Designing a nanobody against a YokE-like PH domain

How can one binder cover both the nonpolar face of a helix and the polar edge of a neighbouring strand? That is the problem posed by this site on a YokE-like PH domain-containing protein from Mycoplasma. Hydrophobic side chains lie among charges and backbone groups, and any polar group buried by a binder needs a replacement for the water it loses. All structures here are computed rather than measured, so every effect on binding is a prediction.

The target sequence is: MKTKQQIINDLKTNLSDHIDLIDKKEFESLVKFFFDNEEIVELLVVGIENQAWLITLTNQRIFFVKKHNLYNNIIQQYGLEQLKDLRLSSLADQANLTFILNNDQTIRAEEISLNQAQSLAKKIARAHISWMSEINNKVIKPK

The starting nanobody is: EVQLVESGGGVVQPGGSLRLSCVASRIDVSEYAMAWYRQTPGNQRDWLATIYSSGYAFYADSVKGRFTVSRDNAKNTVYLQMNSLRPEDTALYYCRDSYSRYWGQGTLVTVSS

The two are predicted to dock like this:
């Protein structure tokens, strides 16, 4: 299990080429508010409504992060328990990944290579069922 | 209580095929993501595939192209079609839903000459 500082250090290494898309300090501060045992599984830059966003998958949540201004990001976050369905569509080497939430809201991530979309989708599919099993067990225990 | 009962395991030669079944009770498989795992002795359970209620499915690299998950909502059943089986596919196979945490007894697949 990694400490939050170890997660931040890994982020600095892995994000060096993509950091201009987000405010680096604000994103690193977000890691300090990760839940116990929450770790980053994947990062991917995607297009959503013709704008570039960074998807951050953890073992518990999905974040959508976009730079808002010089010092701020727009951060949308969803627990994996809010995911109802995940769909992948492709044409040639390009793909769309569509998130369907429990309230039937959809988010369509575009401008992704097929390999990247497949890699992210399988990681989401694995993390999703693992997390649902975990939170359902916890809800049974405490009042 | 939710129950998932795996069946269809057996002994098969390399290159052969086998279809596993996961029959659910007290849960409607049409409403939840369902998954298959396998476990070899002394190792953790490995995720193989997840299928969503829409029928979209995603697979681990080790089985992609050889295994296919499907569902029959009328029978409250999820299937794992395993083709081109290899000795390393020898394992105890389990299904899971996105609701419960319990593991069943699983169904044993042995791939040997």
């Amino acid at each position: 299990m990694k400490t939050k500082q170890q997660i931040i250090n890994d982020l600095k290494t892995n994000l060096s080429d993509h950091i201009d898309l987000i405010d680096k300090k604000e994103f690193e501060s977000l890691v300090k508010f990760f839940f116990d045992n929450e770790e980053i599984v994947e990062l991917l830059v995607v297009g959503i409504e013709n704008q570039a966003w960074l998807i951050t998958l953890t073992n518990q949540r999905i974040f959508f992060v976009k730079k808002h201004n010089l010092y701020n990001n727009i951060i949308q976050q969803y627990g994996l328990e809010q995911l109802k369905d995940l769909r992948l569509s492709s044409l040639a080497d390009q793909a769309n990944l569509t998130f369907i939430l429990n309230n039937d809201q959809t988010i369509r991530a575009e401008e992704i290579s097929l390999n990247q979309a497949q890699s992210l989708a399988k990681k989401i599919a694995r993390a999703h069922i693992s997390w649902m099993s975990e939170i359902n067990n916890k809800v049974i225990k405490p009042k | 209580e939710v129950q998932l009962v795996e069946s269809g395991g057996g002994v098969v030669q390399p290159g052969g095929s086998l279809r596993l079944s996961c029959v659910a009770s007290r849960i409607d498989v049409s409403e939840y993501a369902m998954a298959w795992y396998r476990q070899t002795p002394g190792n953790q359970r490995d995720w193989l595939a997840t299928i969503y209620s829409s029928g979209y499915a995603f697979y681990a690299d080790s089985v992609k192209g050889r295994f296919t998950v499907s569902r029959d909502n009328a029978k409250n059943t999820v299937y794992l079609q395993m083709n081109s089986l290899r000795p390393e596919d020898t394992a105890l196979y389990y299904c899971r839903d996105s609701y419960s945490r319990y593991w069943g007894q699983g169904t044993l697949v042995t791939v040997s000459s």

The nanobody's CDR2 loop spans the target strand at Asp85 to Leu88 and the target helix around Ala125, while CDR3 lies near target Met132 and Asn136. Each candidate mutates the running best, initially the starting design. Residues belong to the binder unless marked as the target's.

We begin with Tyr52→Gly + Tyr59→Asn. Tyr52 rests against target Asp85, Leu86, Ala125 and His128 and hydrogen-bonds to that histidine, while Tyr59 only grazes target Lys122. As far as binding goes, the pair is predicted to be highly detrimental. No reliable pose emerges, plausibly because glycine leaves a gap between strand and helix.

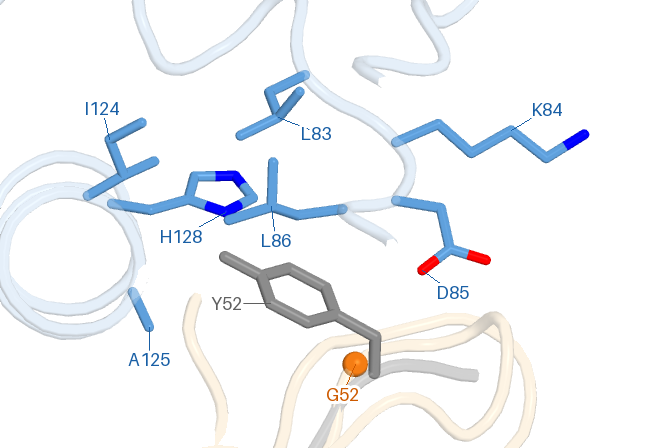
Tyr52→Gly is laid onto the earlier pose, with the old side chain gray, the new residue orange and target residues, including Asp85 and His128, blue. These views use one predicted model apiece and draw its polar contacts as dashes; a bond that most other predictions lack is treated as absent in the text.

The binder is next altered by Tyr52→Leu + Ser98→Asp, replacing the same ring and a serine that touches target Met132 and bonds through its backbone to target Asn136. Its predicted grip is greatly loosened. The binder finds no clear placement, so a hydrophobic side chain at 52 may not suffice, although the added charge could also hurt.

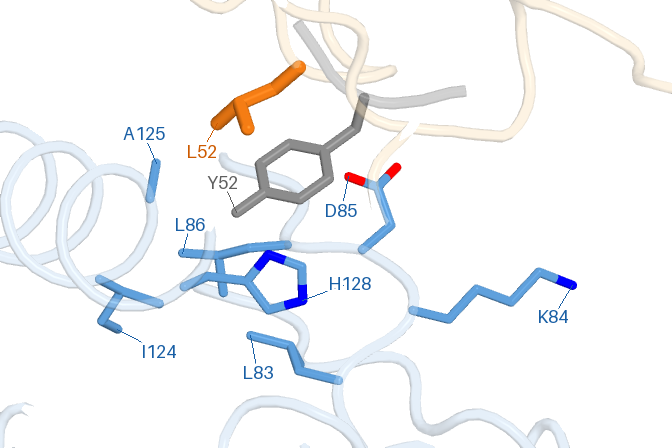
Tyr52→Leu is shown among target Leu86, Ala125 and His128.

Tyr52→Asn + Asp97→His + Arg101→Trp changes the ring along with Asp97, which brushes target Ile129 and Ser133, and Arg101, which leans on target Asn137. In the model, this variant seems to bind far less strongly than the running best. Its pose is uncertain, so contacts cannot apportion the loss.

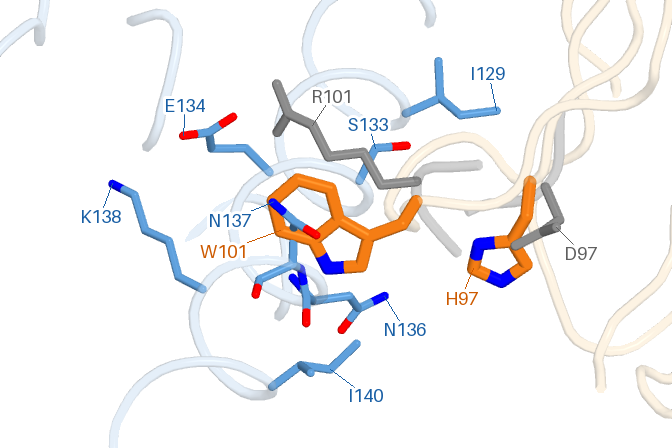
Arg101→Trp and Asp97→His are overlaid on the earlier pose near target Ile129, Ser133 and Asn137.

Ala35→Val + Tyr52→Phe enlarges the alanine touching target Ile129 and removes the hydroxyl from the ring beside target His128. Following these mutations, the binder is expected to bind much more weakly. It has no dependable pose, and either a lost hydrogen bond or crowding by valine could be responsible.

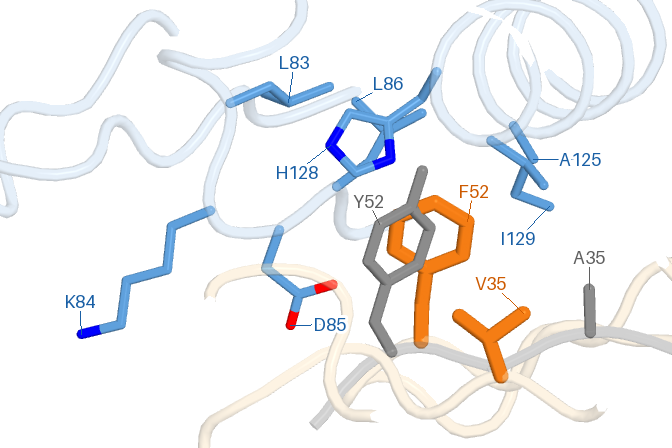
Tyr52→Phe and Ala35→Val appear with target Ala125, His128 and Ile129.

Tyr52→Thr + Asp97→Pro + Tyr99→Arg alters the bridging ring, the aspartate near target Ser133, and Tyr99, whose backbone bonds to target Asn136. The computed outcome is a strongly destabilized complex. No arrangement is convincing; threonine may be too short, and proline may distort CDR3.

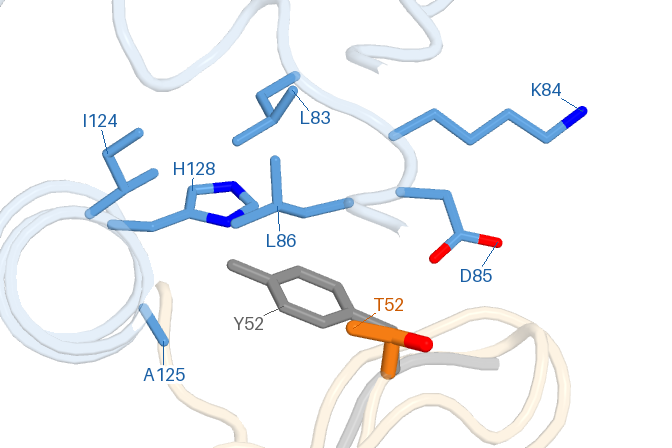
Tyr52→Thr is placed on the earlier pose beside target Asp85, Leu86 and His128.

Tyr52→Ile + Tyr56→Phe + Arg101→Trp replaces residues touching target His128, Arg87 and Asn137, respectively. Against the target, this form is predicted to perform far worse than the running best. Its placement is unresolved. Losing Tyr52 is the common thread so far, although that mutation has always had company.

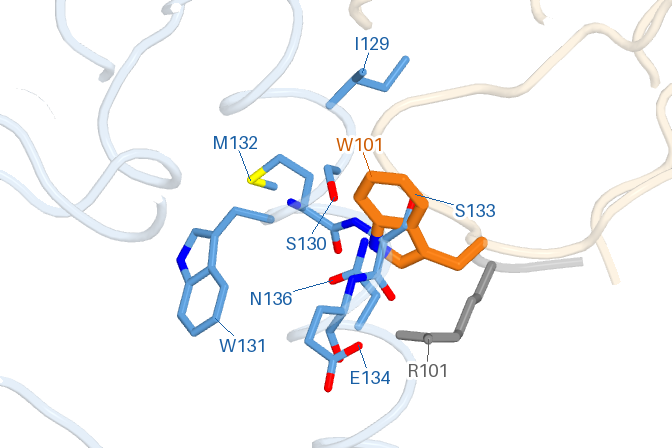
Arg101→Trp is superimposed on the earlier pose near target Met132, Ser133 and Asn136.

Ser54→Trp + Arg101→His changes a serine hydrogen-bonded to target Asp85 and the arginine against target Asn137. For binding, the combination is computed to be very detrimental. No trustworthy pose results, perhaps because a bulky indole cannot reproduce serine's close polar contact.

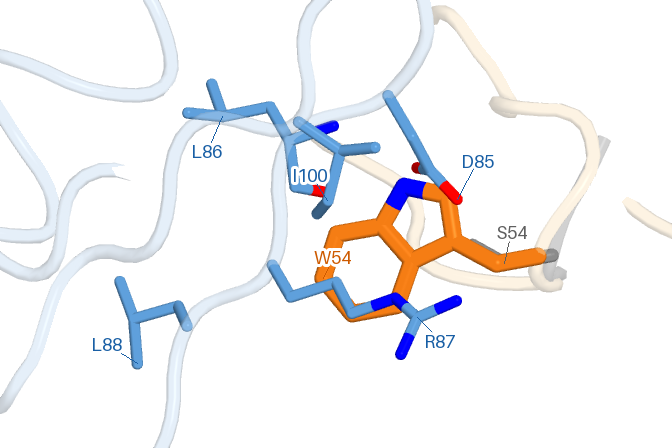
Ser54→Trp is laid onto the earlier pose beside target Asp85 to Leu88.

Now the binder is altered by Ser54→Thr + Tyr56→Val + Tyr59→Leu, at positions that meet target Asp85, Arg87 and, faintly, Lys122. Its modelled grip is sharply loosened. The geometry is unsettled, but two side chains branched near the backbone might fit this turn of CDR2 poorly.

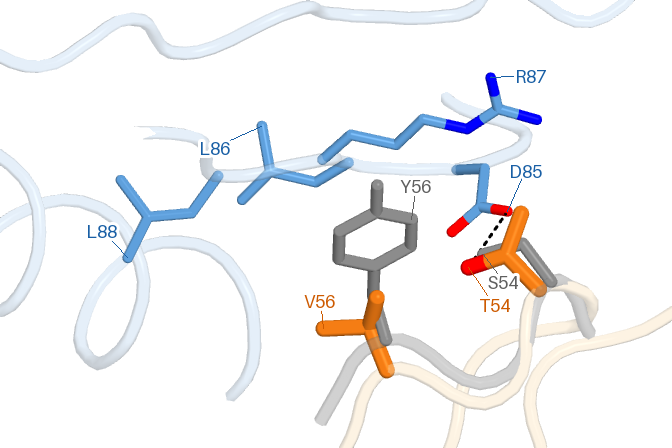
Ser54→Thr and Tyr56→Val are shown with target Asp85 to Leu88.

In Ser53→Ile + Tyr56→Leu, the outgoing serine scarcely reaches target Asp85, and the tyrosine lies against target Arg87. It seems from the prediction that this variant binds far more strongly, and it becomes the running best.

Ile53 now covers target Lys84 and Asp85 and makes a backbone hydrogen bond to the latter, while Leu56 meets target Arg87 and Leu88. Ser54 trades its side-chain bond to target Asp85 for one to the backbone of target Leu86, and framework Tyr37 gains hydrogen bonds to target Ser130. Some packing is lost, between Tyr52 and target His128 and between Phe58 and target Leu86. The likely benefit is a closer fit along the strand, where even charged residues offer carbon atoms for an aliphatic side chain to cover.

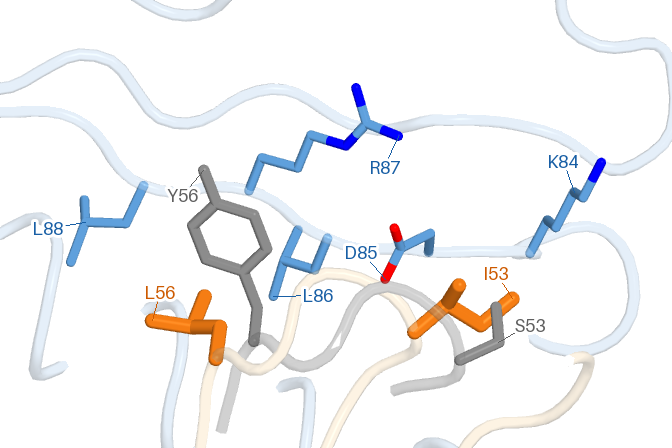
Tyr56→Leu and Ser53→Ile appear along target Lys84 to Leu88.

On this new background comes Thr50→Gln + Ser54→Arg + Phe58→Met. Thr50 touches target Ala125 and bonds to its backbone, Ser54 contacts target Asp85 through Arg87, and Phe58 covers target Ala121, Lys122 and Ala125. Following the mutations, predicted binding is much weaker. No definite pose forms, possibly because flexible chains replace a compact residue and a flat ring against the helix.

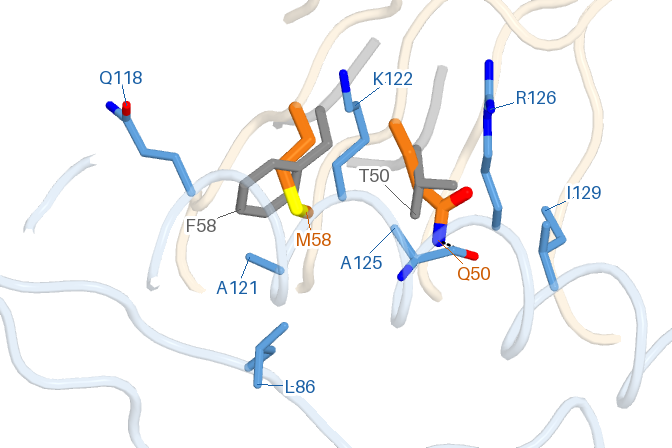
Phe58→Met and Thr50→Gln are drawn with target Ala121, Lys122 and Ala125.

Leu56→Tyr + Tyr59→Gln restores tyrosine where leucine meets target Arg87 and Leu88, and changes the glancing contact with target Lys122. The predicted outcome leaves the complex about as stable as before, so the running best stays. Tyr56 keeps leucine's contacts and bonds to the backbone of target Leu88, while other contacts come and go, with Ile53 losing its backbone bond to target Asp85. Position 56 apparently accepts either residue, which suggests, without isolating it, that Ile53 matters more to the earlier gain.

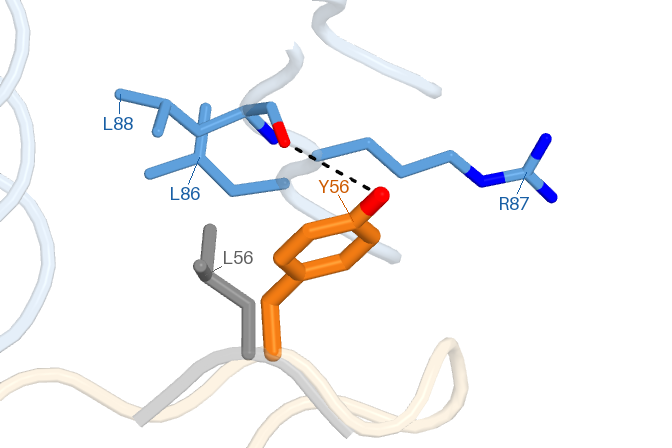
Leu56→Tyr is shown beside target Leu86, Arg87 and Leu88.

Tyr52→Met + Leu56→Trp replaces the ring bonded to target His128 and the leucine on target Arg87 and Leu88. This form is expected to perform far worse against the target than the running best. It lacks a credible pose, so a larger ring at 56 does not appear to compensate for losing the one at 52.

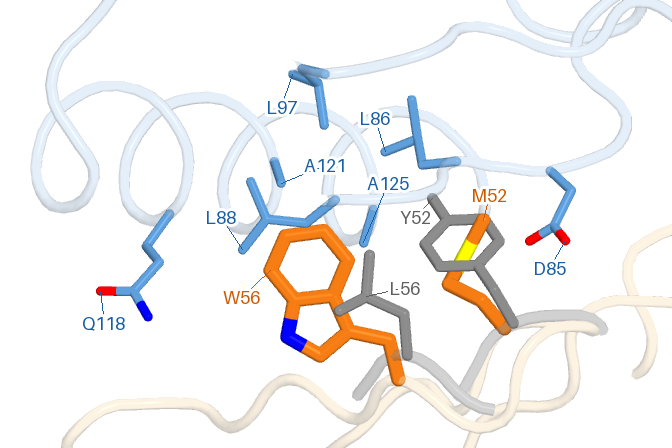
Leu56→Trp and Tyr52→Met appear among target Leu86, Leu88, Ala121 and Ala125.

Consider Ile53→Leu + Ser54→Arg + Arg101→Ser. Ile53 lies on target Lys84 and Asp85, and Ser54 bonds to target Asp85 and Leu86. Arg101 at this stage touches target Asn136 and bonds to the backbone of target Val139. The variant seems, by prediction, to bind more strongly than the running best, and all three mutations carry forward.

Leu53 preserves isoleucine's contacts, and Ser101 still touches target Asn136. Arg54 gives up serine's hydrogen bonds and lies against target Arg87, close to a like charge. Arginines can stack despite their repulsion, but these contacts do not readily explain the gain.

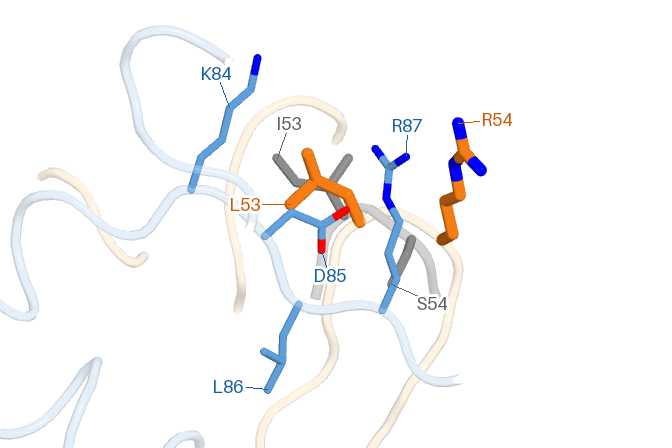
Ile53→Leu and Ser54→Arg are shown with target Lys84, Asp85 and Arg87.

Tyr52→Asn + Arg54→Asp + Tyr99→Asn changes the partners of target His128 and Arg87, plus a tyrosine whose backbone now bonds to target Lys141. As far as predicted binding goes, the set is severely detrimental. No firm pose is found. Aspartate might attract the target arginine, but any such benefit is probably outweighed by losing Tyr52.

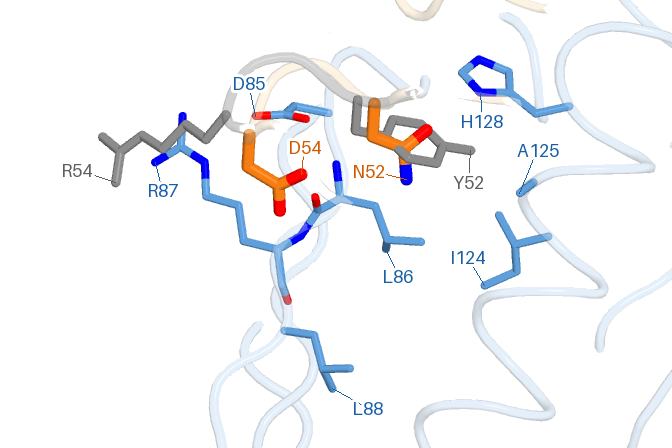
Tyr52→Asn and Arg54→Asp are overlaid on the earlier pose near target Asp85, Arg87 and His128.

The binder is altered by Thr50→Tyr + Arg96→Glu, replacing residues that hydrogen-bond to target Ala125 and Ser133, respectively. Its computed grip is greatly loosened. The pose shifts: Tyr50 meets target Ile129, Glu96 has no lasting contact, and Tyr37 loses its bonds to target Ser130. The large ring may push the binder out of position on the helix.

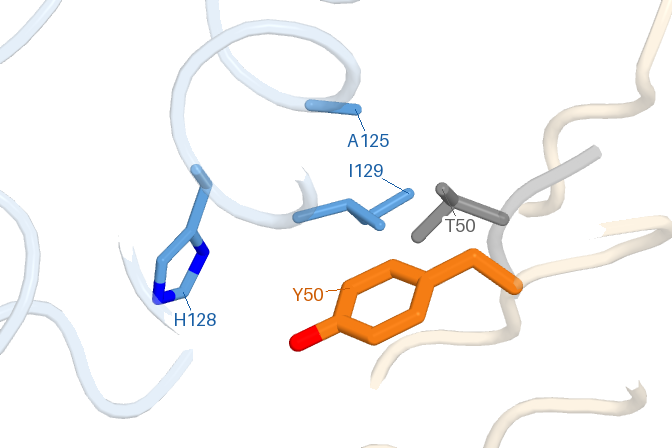
Thr50→Tyr is drawn with target Ala125, His128 and Ile129.

Thr50→Glu + Phe58→Leu + Tyr59→Trp reworks the surface facing target Ala121, Lys122 and Ala125. In the model, this variant appears to bind far less strongly than the running best. Glu50 touches target Ala125 without threonine's hydrogen bond, Leu58 no longer reaches that alanine, and Tyr37 again releases target Ser130. A charge beside nonpolar surface and reduced coverage of the helix are both plausible costs.

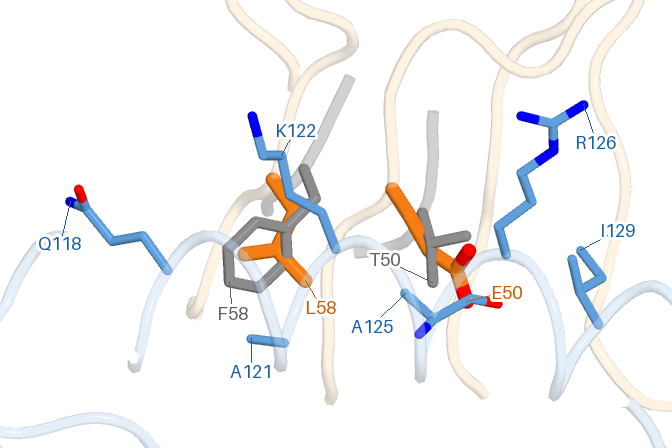
Phe58→Leu and Thr50→Glu appear beside target Ala121, Lys122 and Ala125.

Leu56→Val + Phe58→Tyr shortens the leucine now spanning target Leu86 to Leu88 and adds a hydroxyl to the ring over target Ala121, Lys122 and Ala125. Following this pair, the binder is predicted to bind much more weakly. Tyr58 gains hydrogen bonds to the backbone of target Leu86 and Leu88, but Val56 makes no consistent contact and Leu53 loses its hold on target Asp85. The new bonds apparently cannot repay the disturbed fit along the strand.

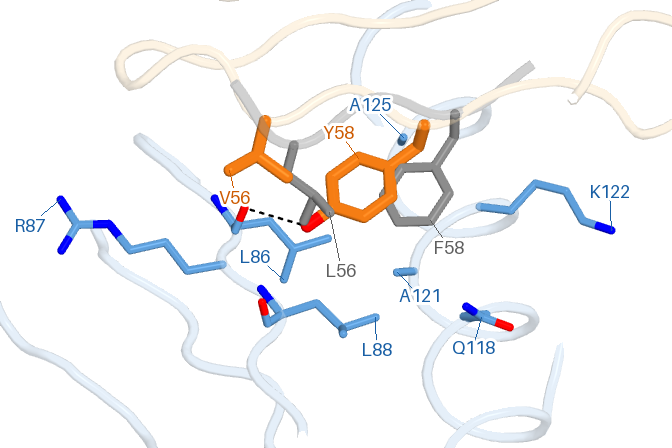
Phe58→Tyr and Leu56→Val are shown among target Leu86, Leu88, Ala121 and Ala125.

Arg54→Gln + Phe58→His replaces the arginine against target Arg87 and the ring covering the target helix. The expected outcome is a heavily destabilized complex. No reliable pose remains; histidine may be too polar for this patch, although the glutamine could contribute.

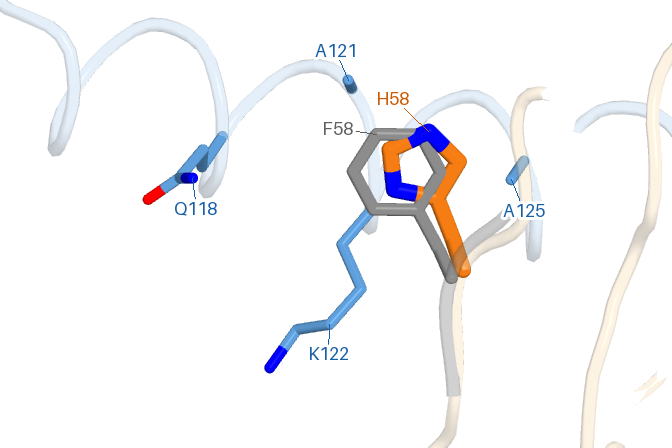
Phe58→His is drawn with target Gln118, Ala121, Lys122 and Ala125.

The overall best design carries Ser53→Leu + Ser54→Arg + Tyr56→Leu + Arg101→Ser and is predicted to bind far more strongly than the start.

Its sequence is: EVQLVESGGGVVQPGGSLRLSCVASRIDVSEYAMAWYRQTPGNQRDWLATIYLRGLAFYADSVKGRFTVSRDNAKNTVYLQMNSLRPEDTALYYCRDSYSSYWGQGTLVTVSS

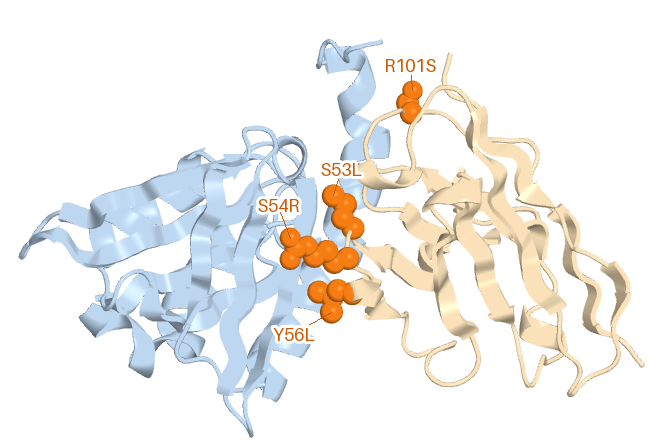
The whole final complex shows the target in pale blue and the binder in pale orange, with side chains that differ from the start as orange spheres.

What does this target want from a binder? At the centre, the predictions favor Tyr52 bridging strand and helix while bonding to target His128, compact Thr50 bonding to target Ala125, and the nonpolar ring of Phe58 over the helix. Every candidate that replaces one of these fares much worse, though always alongside other mutations. Around them, the best design keeps Ala35 against target Ile129, Trp47 on target Ala125 and Arg126, hydrogen bonds from Tyr37 and Arg96 to target Ser130 and Ser133, and a salt bridge from Asp61 to target Lys122.

Along the strand, the predictions favor isoleucine or leucine at binder position 53 and a side chain with reach, leucine or tyrosine, at 56. Serine at 54 is compatible, as is arginine in the company of Leu53 and Ser101. They argue against losing the tyrosine at 52, enlarging 50, shortening 56 to valine, or trading close packing along the strand for extra hydrogen bonds.